Engineer: The target is Niemann-Pick C2 protein from Mytilus: MDKFIAAVILVVCMSVDLSSGKTPFHTCKSGSSKVTNVVIPGCDAPPCKLKKGSSAALSISFTAGEGYTKVTADVHGVISYVPVPFTPPNVDGCQHSGLTCPLTKGKNYVYNNAIPIKSSYPNLELVVRWELLDENNKDILCIEIPAEISD

The starting design is an 85-residue minibinder: SEEELEEIEFQLLLRENKNLIAFAHFVEKEGIQNEAALKALRESIVILYEDLKEAMAENARHRANPEAQEIARKMREAKERFVEQ

Where do they meet?

Analyst: Mainly along two stretches of the target. One runs from Ile79 to Pro85 and includes Ser80, Tyr81, Val82 and Val84. The other runs from Ser120 to Glu125 and includes Tyr121, Pro122 and Leu124. The binder faces them with its first two helices and the connecting loop. All structures and binding effects here are computed rather than measured, so they may be mistaken.

Engineer: What happens with tyrosine in place of the binder's Glu16 and valine in place of Phe23?

Analyst: Predicted affinity falls relative to the start. In the starting design's first helix, Glu16 hydrogen-bonds to the target's Tyr81, while Phe23 rests against target Ile79, Val82 and Val84. Valine may be too short to cover that hydrophobic patch, but the mutant has no reliable modelled arrangement, and either substitution could be responsible.

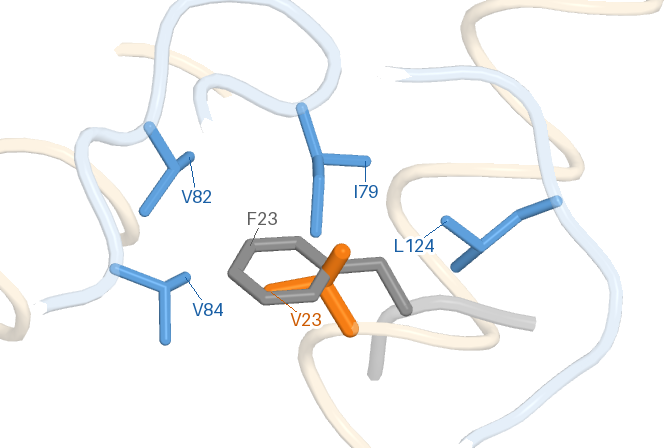
Valine (orange) in place of Phe23 (gray), with target Ile79, Val82, Val84 and Leu124 in blue. These views use one predicted model apiece and draw its polar contacts as dashes; the text goes by what most predictions agree on, which may be fewer bonds.

Engineer: And glutamate in place of Arg15, with serine in place of Phe26?

Analyst: This pair is predicted to diminish binding, so the start remains the current lead. Both positions are in the first helix, where Arg15 forms a salt bridge with target Glu125 and Phe26 covers target Tyr121, Pro122 and Leu124. The new contacts are uncertain, but glutamate would bring like charges together, and serine offers little nonpolar surface.

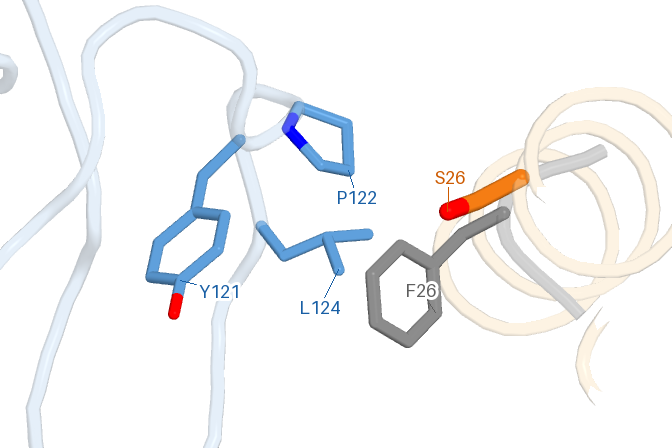
Serine in place of Phe26, near target Tyr121, Pro122 and Leu124.

Engineer: What about leucine in place of Phe23 and tyrosine in place of Phe26?

Analyst: Predicted affinity rises, and this mutant becomes the current lead. Leu23 keeps the contacts with target Ile79, Val82 and Val84, while Tyr26 keeps target Tyr121 and Pro122 but lets go of Leu124. Elsewhere, binder Glu16 gains a hydrogen bond to target Ser80, and binder Leu41 meets target Val82. The helices may settle more comfortably, though neither substitution can be credited alone.

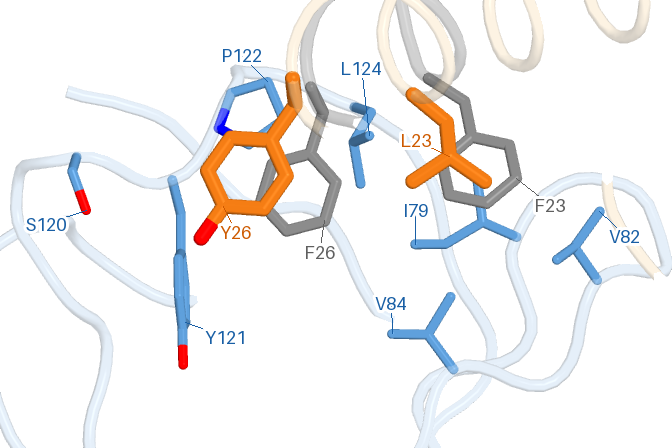
Leucine in place of Phe23 and tyrosine in place of Phe26, with target Ile79, Val82, Val84, Tyr121 and Pro122.

Engineer: On that background, what does phenylalanine in place of Ala37 do?

Analyst: It is predicted to destabilize the complex. Ala37, in the second helix, only grazes the target. The ring reaches target Val82 and Val84, but the binder loses Asn19's hydrogen bond to target Ser80, Asn34's contact with target Pro85 and Ala40's with target Val82. Its bulk probably pushes its neighbours away.

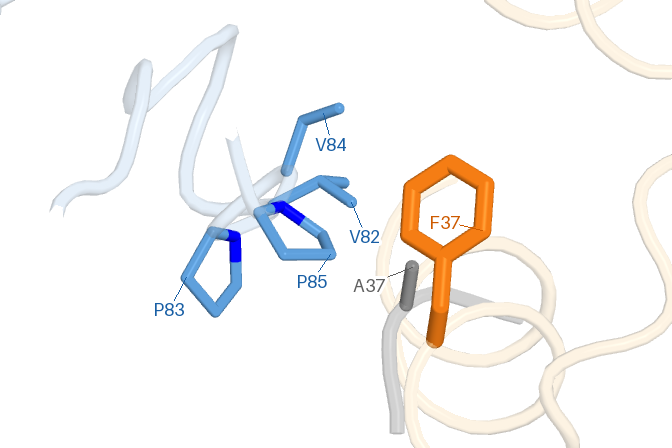
Phenylalanine in place of Ala37, beside target Val82 through Pro85.

Engineer: How about leucine in place of Glu16?

Analyst: That is predicted to boost binding, and it is carried forward. Glutamate's side-chain hydrogen bond to target Ser80 gives way to packing against the same residue, while the backbone hydrogen bond stays. Leucine may suit this spot because it can be partly buried without the cost of stripping water from a charge.

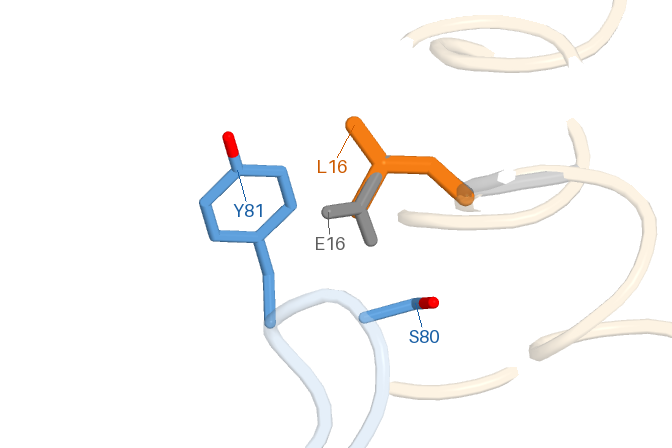
Leucine in place of Glu16, beside target Ser80 and Tyr81.

Engineer: And glutamine in place of Leu23, with phenylalanine in place of Leu41?

Analyst: Predicted affinity falls sharply. In the current lead, these leucines reach target Val82 from different helices, and Leu23 also touches target Ile79 and Val84. The mutant cannot be placed with confidence. A polar amide plausibly suits that patch poorly, and the ring may crowd it.

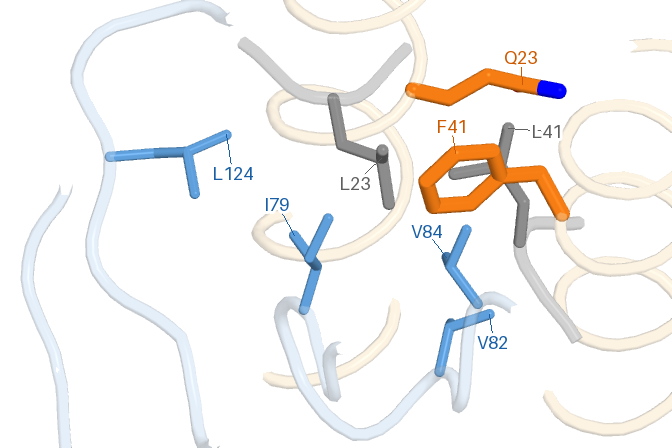
Glutamine in place of Leu23 and phenylalanine in place of Leu41, with target Ile79, Val82 and Val84.

Engineer: What of tyrosine in place of Arg15 and aspartate in place of Ser44?

Analyst: They are predicted to destabilize the complex severely. Tyrosine cannot reproduce arginine's salt bridge to target Glu125. Ser44, in the second helix, only brushes target Ser80, Tyr81 and Val82, none of which offers aspartate a positive partner. Without a dependable structure, both explanations are inferences.

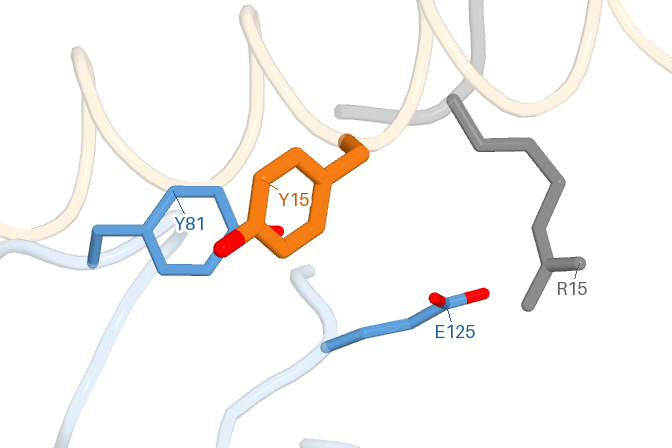
Tyrosine in place of Arg15, overlaid on the current lead's pose, with target Tyr81 and Glu125.

Engineer: Suppose we have tryptophan in place of Asn19 and phenylalanine in place of Ala40?

Analyst: Predicted affinity falls steeply. Asn19, in the first helix, lies against target Glu125 and hydrogen-bonds to its backbone. Ala40, in the second, sits against target Val82. Where the rings would go is unresolved, but they may not fit spaces occupied by such compact residues.

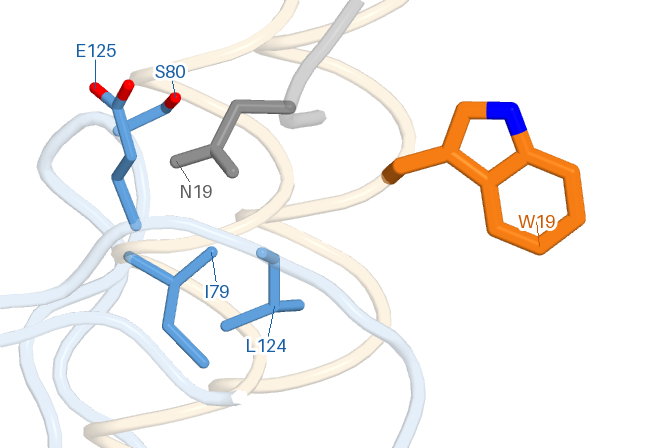
Tryptophan in place of Asn19, overlaid on the current lead's pose, with target Ile79, Ser80, Leu124 and Glu125.

Engineer: And aspartate in place of Asn34, with asparagine in place of Ala40?

Analyst: This combination is predicted to diminish binding greatly. Asn34, in the binder's loop, touches target Pro85, and Ala40 touches target Val82. No trustworthy pose emerges, though adding charge and polarity beside two nonpolar side chains could be costly.

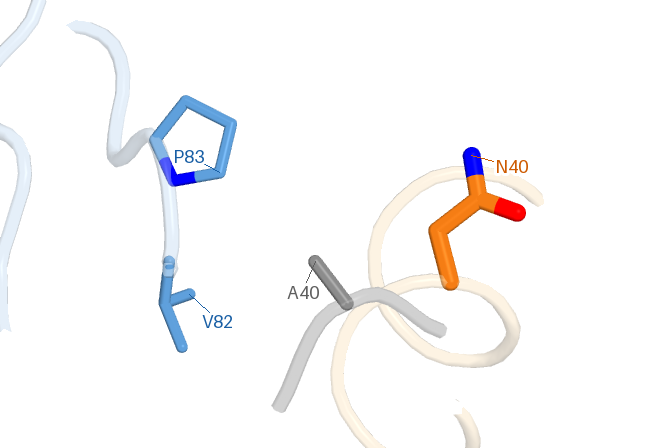
Asparagine in place of Ala40, overlaid on the current lead's pose, with target Val82 and Pro83.

Engineer: What about tyrosine in place of Asn19 and histidine in place of Tyr26?

Analyst: There is a large fall in predicted affinity. The mutant's geometry is unclear, but tyrosine may forfeit asparagine's hydrogen bond to the backbone of target Glu125. Histidine would also offer target Tyr121 and Pro122 a smaller, more polar ring.

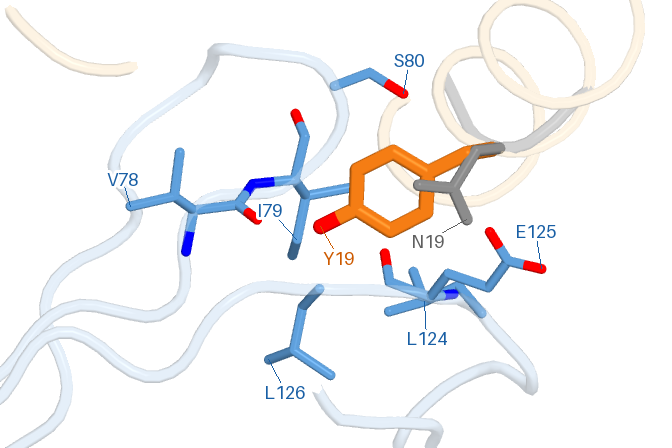
Tyrosine in place of Asn19, overlaid on the current lead's pose, with target Ile79, Ser80, Leu124 and Glu125.

Engineer: How does tryptophan in place of Tyr26 fare with aspartate in place of Asn34?

Analyst: The pair is predicted to destabilize the complex strongly. The original residues touch target Tyr121, Pro122 and Pro85, and their replacements cannot be located reliably. Tryptophan may be too broad, but Asp34 also appears in an earlier unfavorable mutant, so the ring need not be the cause.

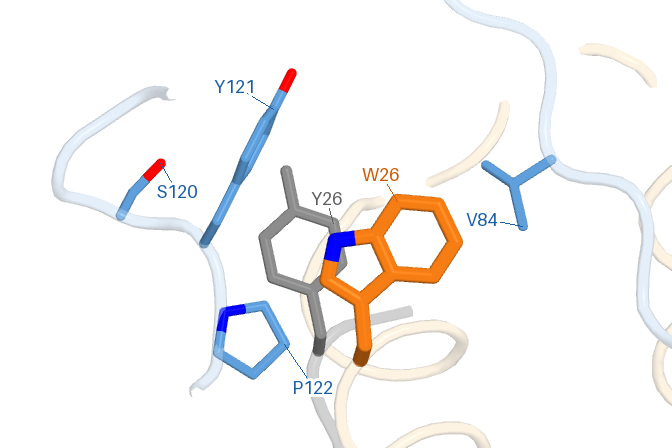
Tryptophan in place of Tyr26, overlaid on the current lead's pose, with target Val84, Tyr121 and Pro122.

Engineer: And aspartate in place of Leu23, with lysine in place of Leu41?

Analyst: Predicted affinity falls far below the current lead's. Both leucines touch the hydrophobic patch around target Val82. The new contacts are unknown, but burying charges there would probably cost hydration with little in return.

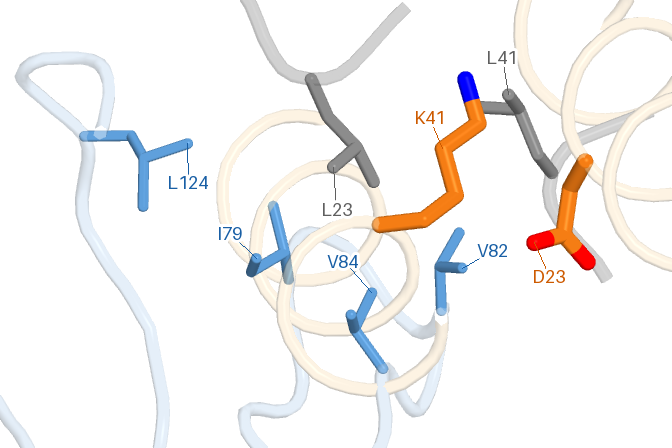
Aspartate in place of Leu23 and lysine in place of Leu41, overlaid on the current lead's pose, with target Ile79, Val82 and Val84.

Engineer: What follows from threonine in place of Tyr26 and proline in place of Leu41?

Analyst: They are predicted to diminish binding severely, and no convincing pose results. Threonine probably cannot cover target Tyr121 and Pro122 as the ring does. Proline removes the leucine beside target Val82 and, lacking a backbone amide hydrogen, may distort the second helix.

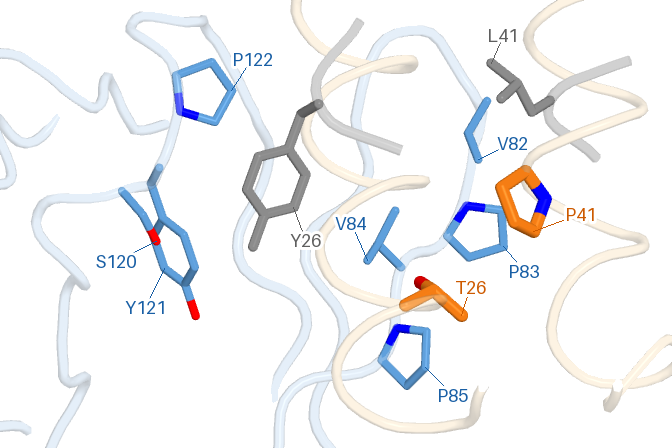
Threonine in place of Tyr26 and proline in place of Leu41, overlaid on the current lead's pose, with target Val82, Tyr121 and Pro122.

Engineer: What about leucine in place of Ala22 and valine in place of Ala37?

Analyst: Predicted affinity rises sharply, making this the current lead. Both alanines hardly reach the target. Now Leu22, in the first helix, meets target Leu124, and Val37 rests against target Val84 and Pro85, although binder Leu41 loses target Val82. The pair seems to fill spare room on both stretches, with valine perhaps fitting where phenylalanine is too bulky. Their separate contributions are unknown.

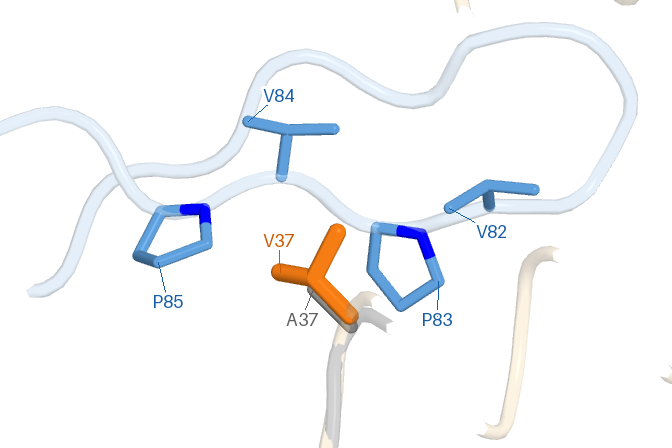
Valine in place of Ala37, with the earlier binder overlaid on the new pose, beside target Val82 through Pro85.

Engineer: And serine in place of Leu16, with methionine in place of Leu20?

Analyst: That pair is predicted to destabilize the complex greatly. Ser16 keeps the backbone hydrogen bond to target Ser80 but loses leucine's packing against Ser80 and Tyr81. Met20, a helical turn along, touches target Ser80 as leucine does. Binder Leu23 also loses target Val84, and binder Ser44 loses its hydrogen bond to the target's Ser80 backbone. Lost packing at position 16 may loosen the interface, but methionine could contribute.

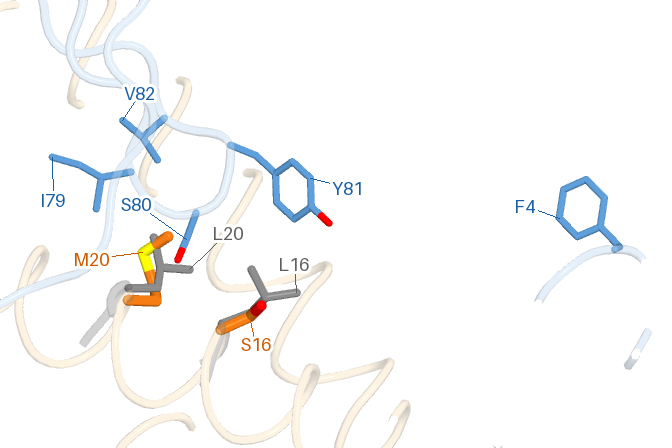
Serine in place of Leu16 and methionine in place of Leu20, with target Phe4, Ser80 and Tyr81.

Engineer: How about phenylalanine in place of Tyr26 and glutamine in place of Ser44?

Analyst: Predicted affinity is about the same, so the current lead stays. Phe26 still covers target Tyr121 and Pro122, suggesting that the hydroxyl is dispensable. Gln44 trades serine's hydrogen bond for packing against target Tyr81 and Val82, possibly an even exchange.

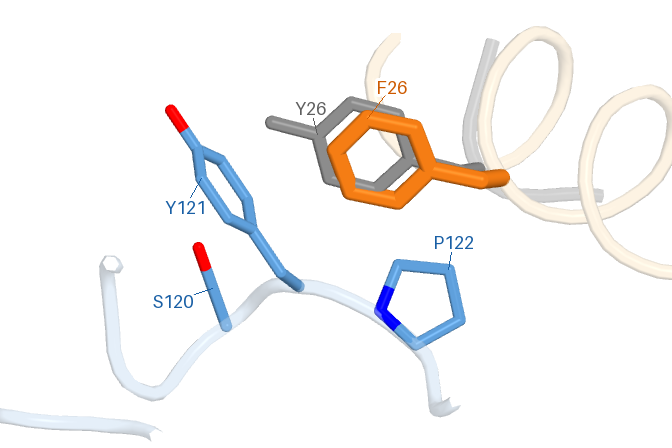
Phenylalanine in place of Tyr26, beside target Ser120, Tyr121 and Pro122.

Engineer: And tyrosine in place of Leu13?

Analyst: It leaves predicted binding essentially unchanged and is not kept. Leu13, in the first helix, touches target Met1, whereas tyrosine touches target Phe4. One nonpolar contact apparently stands in for another.

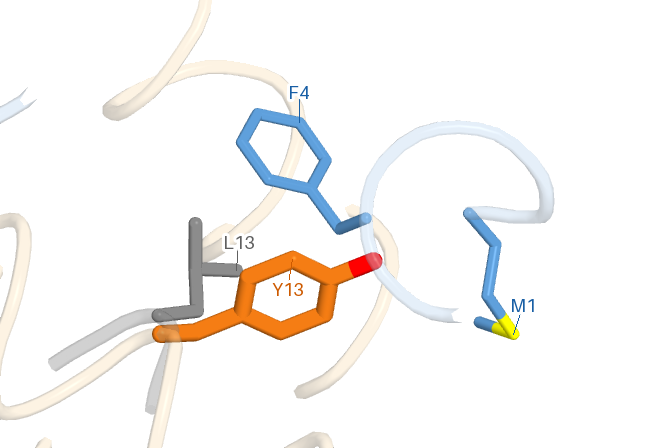
Tyrosine in place of Leu13, near target Met1 and Phe4.

Engineer: Which design comes out best overall?

Analyst: The one with leucine in place of Glu16, Ala22 and Phe23, tyrosine in place of Phe26, and valine in place of Ala37. Its predicted affinity is far above the start's, and its interface is modelled with confidence. Its sequence is: SEEELEEIEFQLLLRLNKNLILLAHYVEKEGIQNEAVLKALRESIVILYEDLKEAMAENARHRANPEAQEIARKMREAKERFVEQ

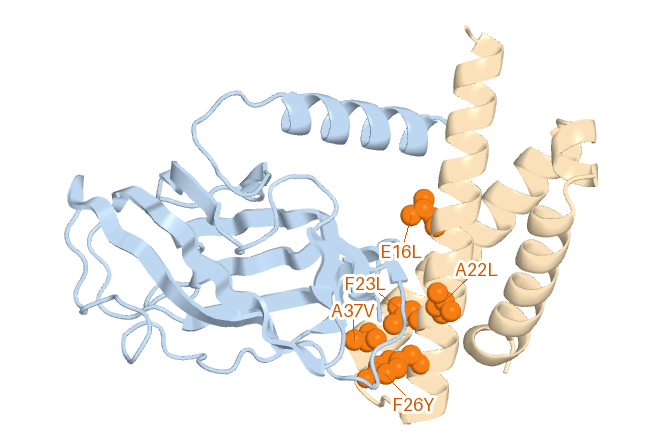
The final complex, with the target pale blue, the binder pale orange and side chains that differ from the start as orange spheres.

Engineer: So what does this target want from a binder?

Analyst: The predictions favor moderately sized hydrophobic side chains. Along one stretch, that means binder Leu16 against target Ser80 and Tyr81, binder Leu23 on target Ile79, Val82 and Val84, and binder Val37 beside target Val84 and Pro85. Along the other, binder Leu22 meets target Leu124, and tyrosine or phenylalanine at position 26 covers target Tyr121 and Pro122. They also favor keeping the binder's Arg15 and Asn19 as polar partners for target Glu125, and its small Ala40 against target Val82. Binder positions 13 and 44 allow some variation.

They disfavor polar or charged residues facing the patch around target Val82, large rings at binder positions 19, 37 and 40, serine at 16, aspartate at 34 and proline within the second helix. Apart from the ring at 37, those cautions rest on paired substitutions, so each is less certain on its own.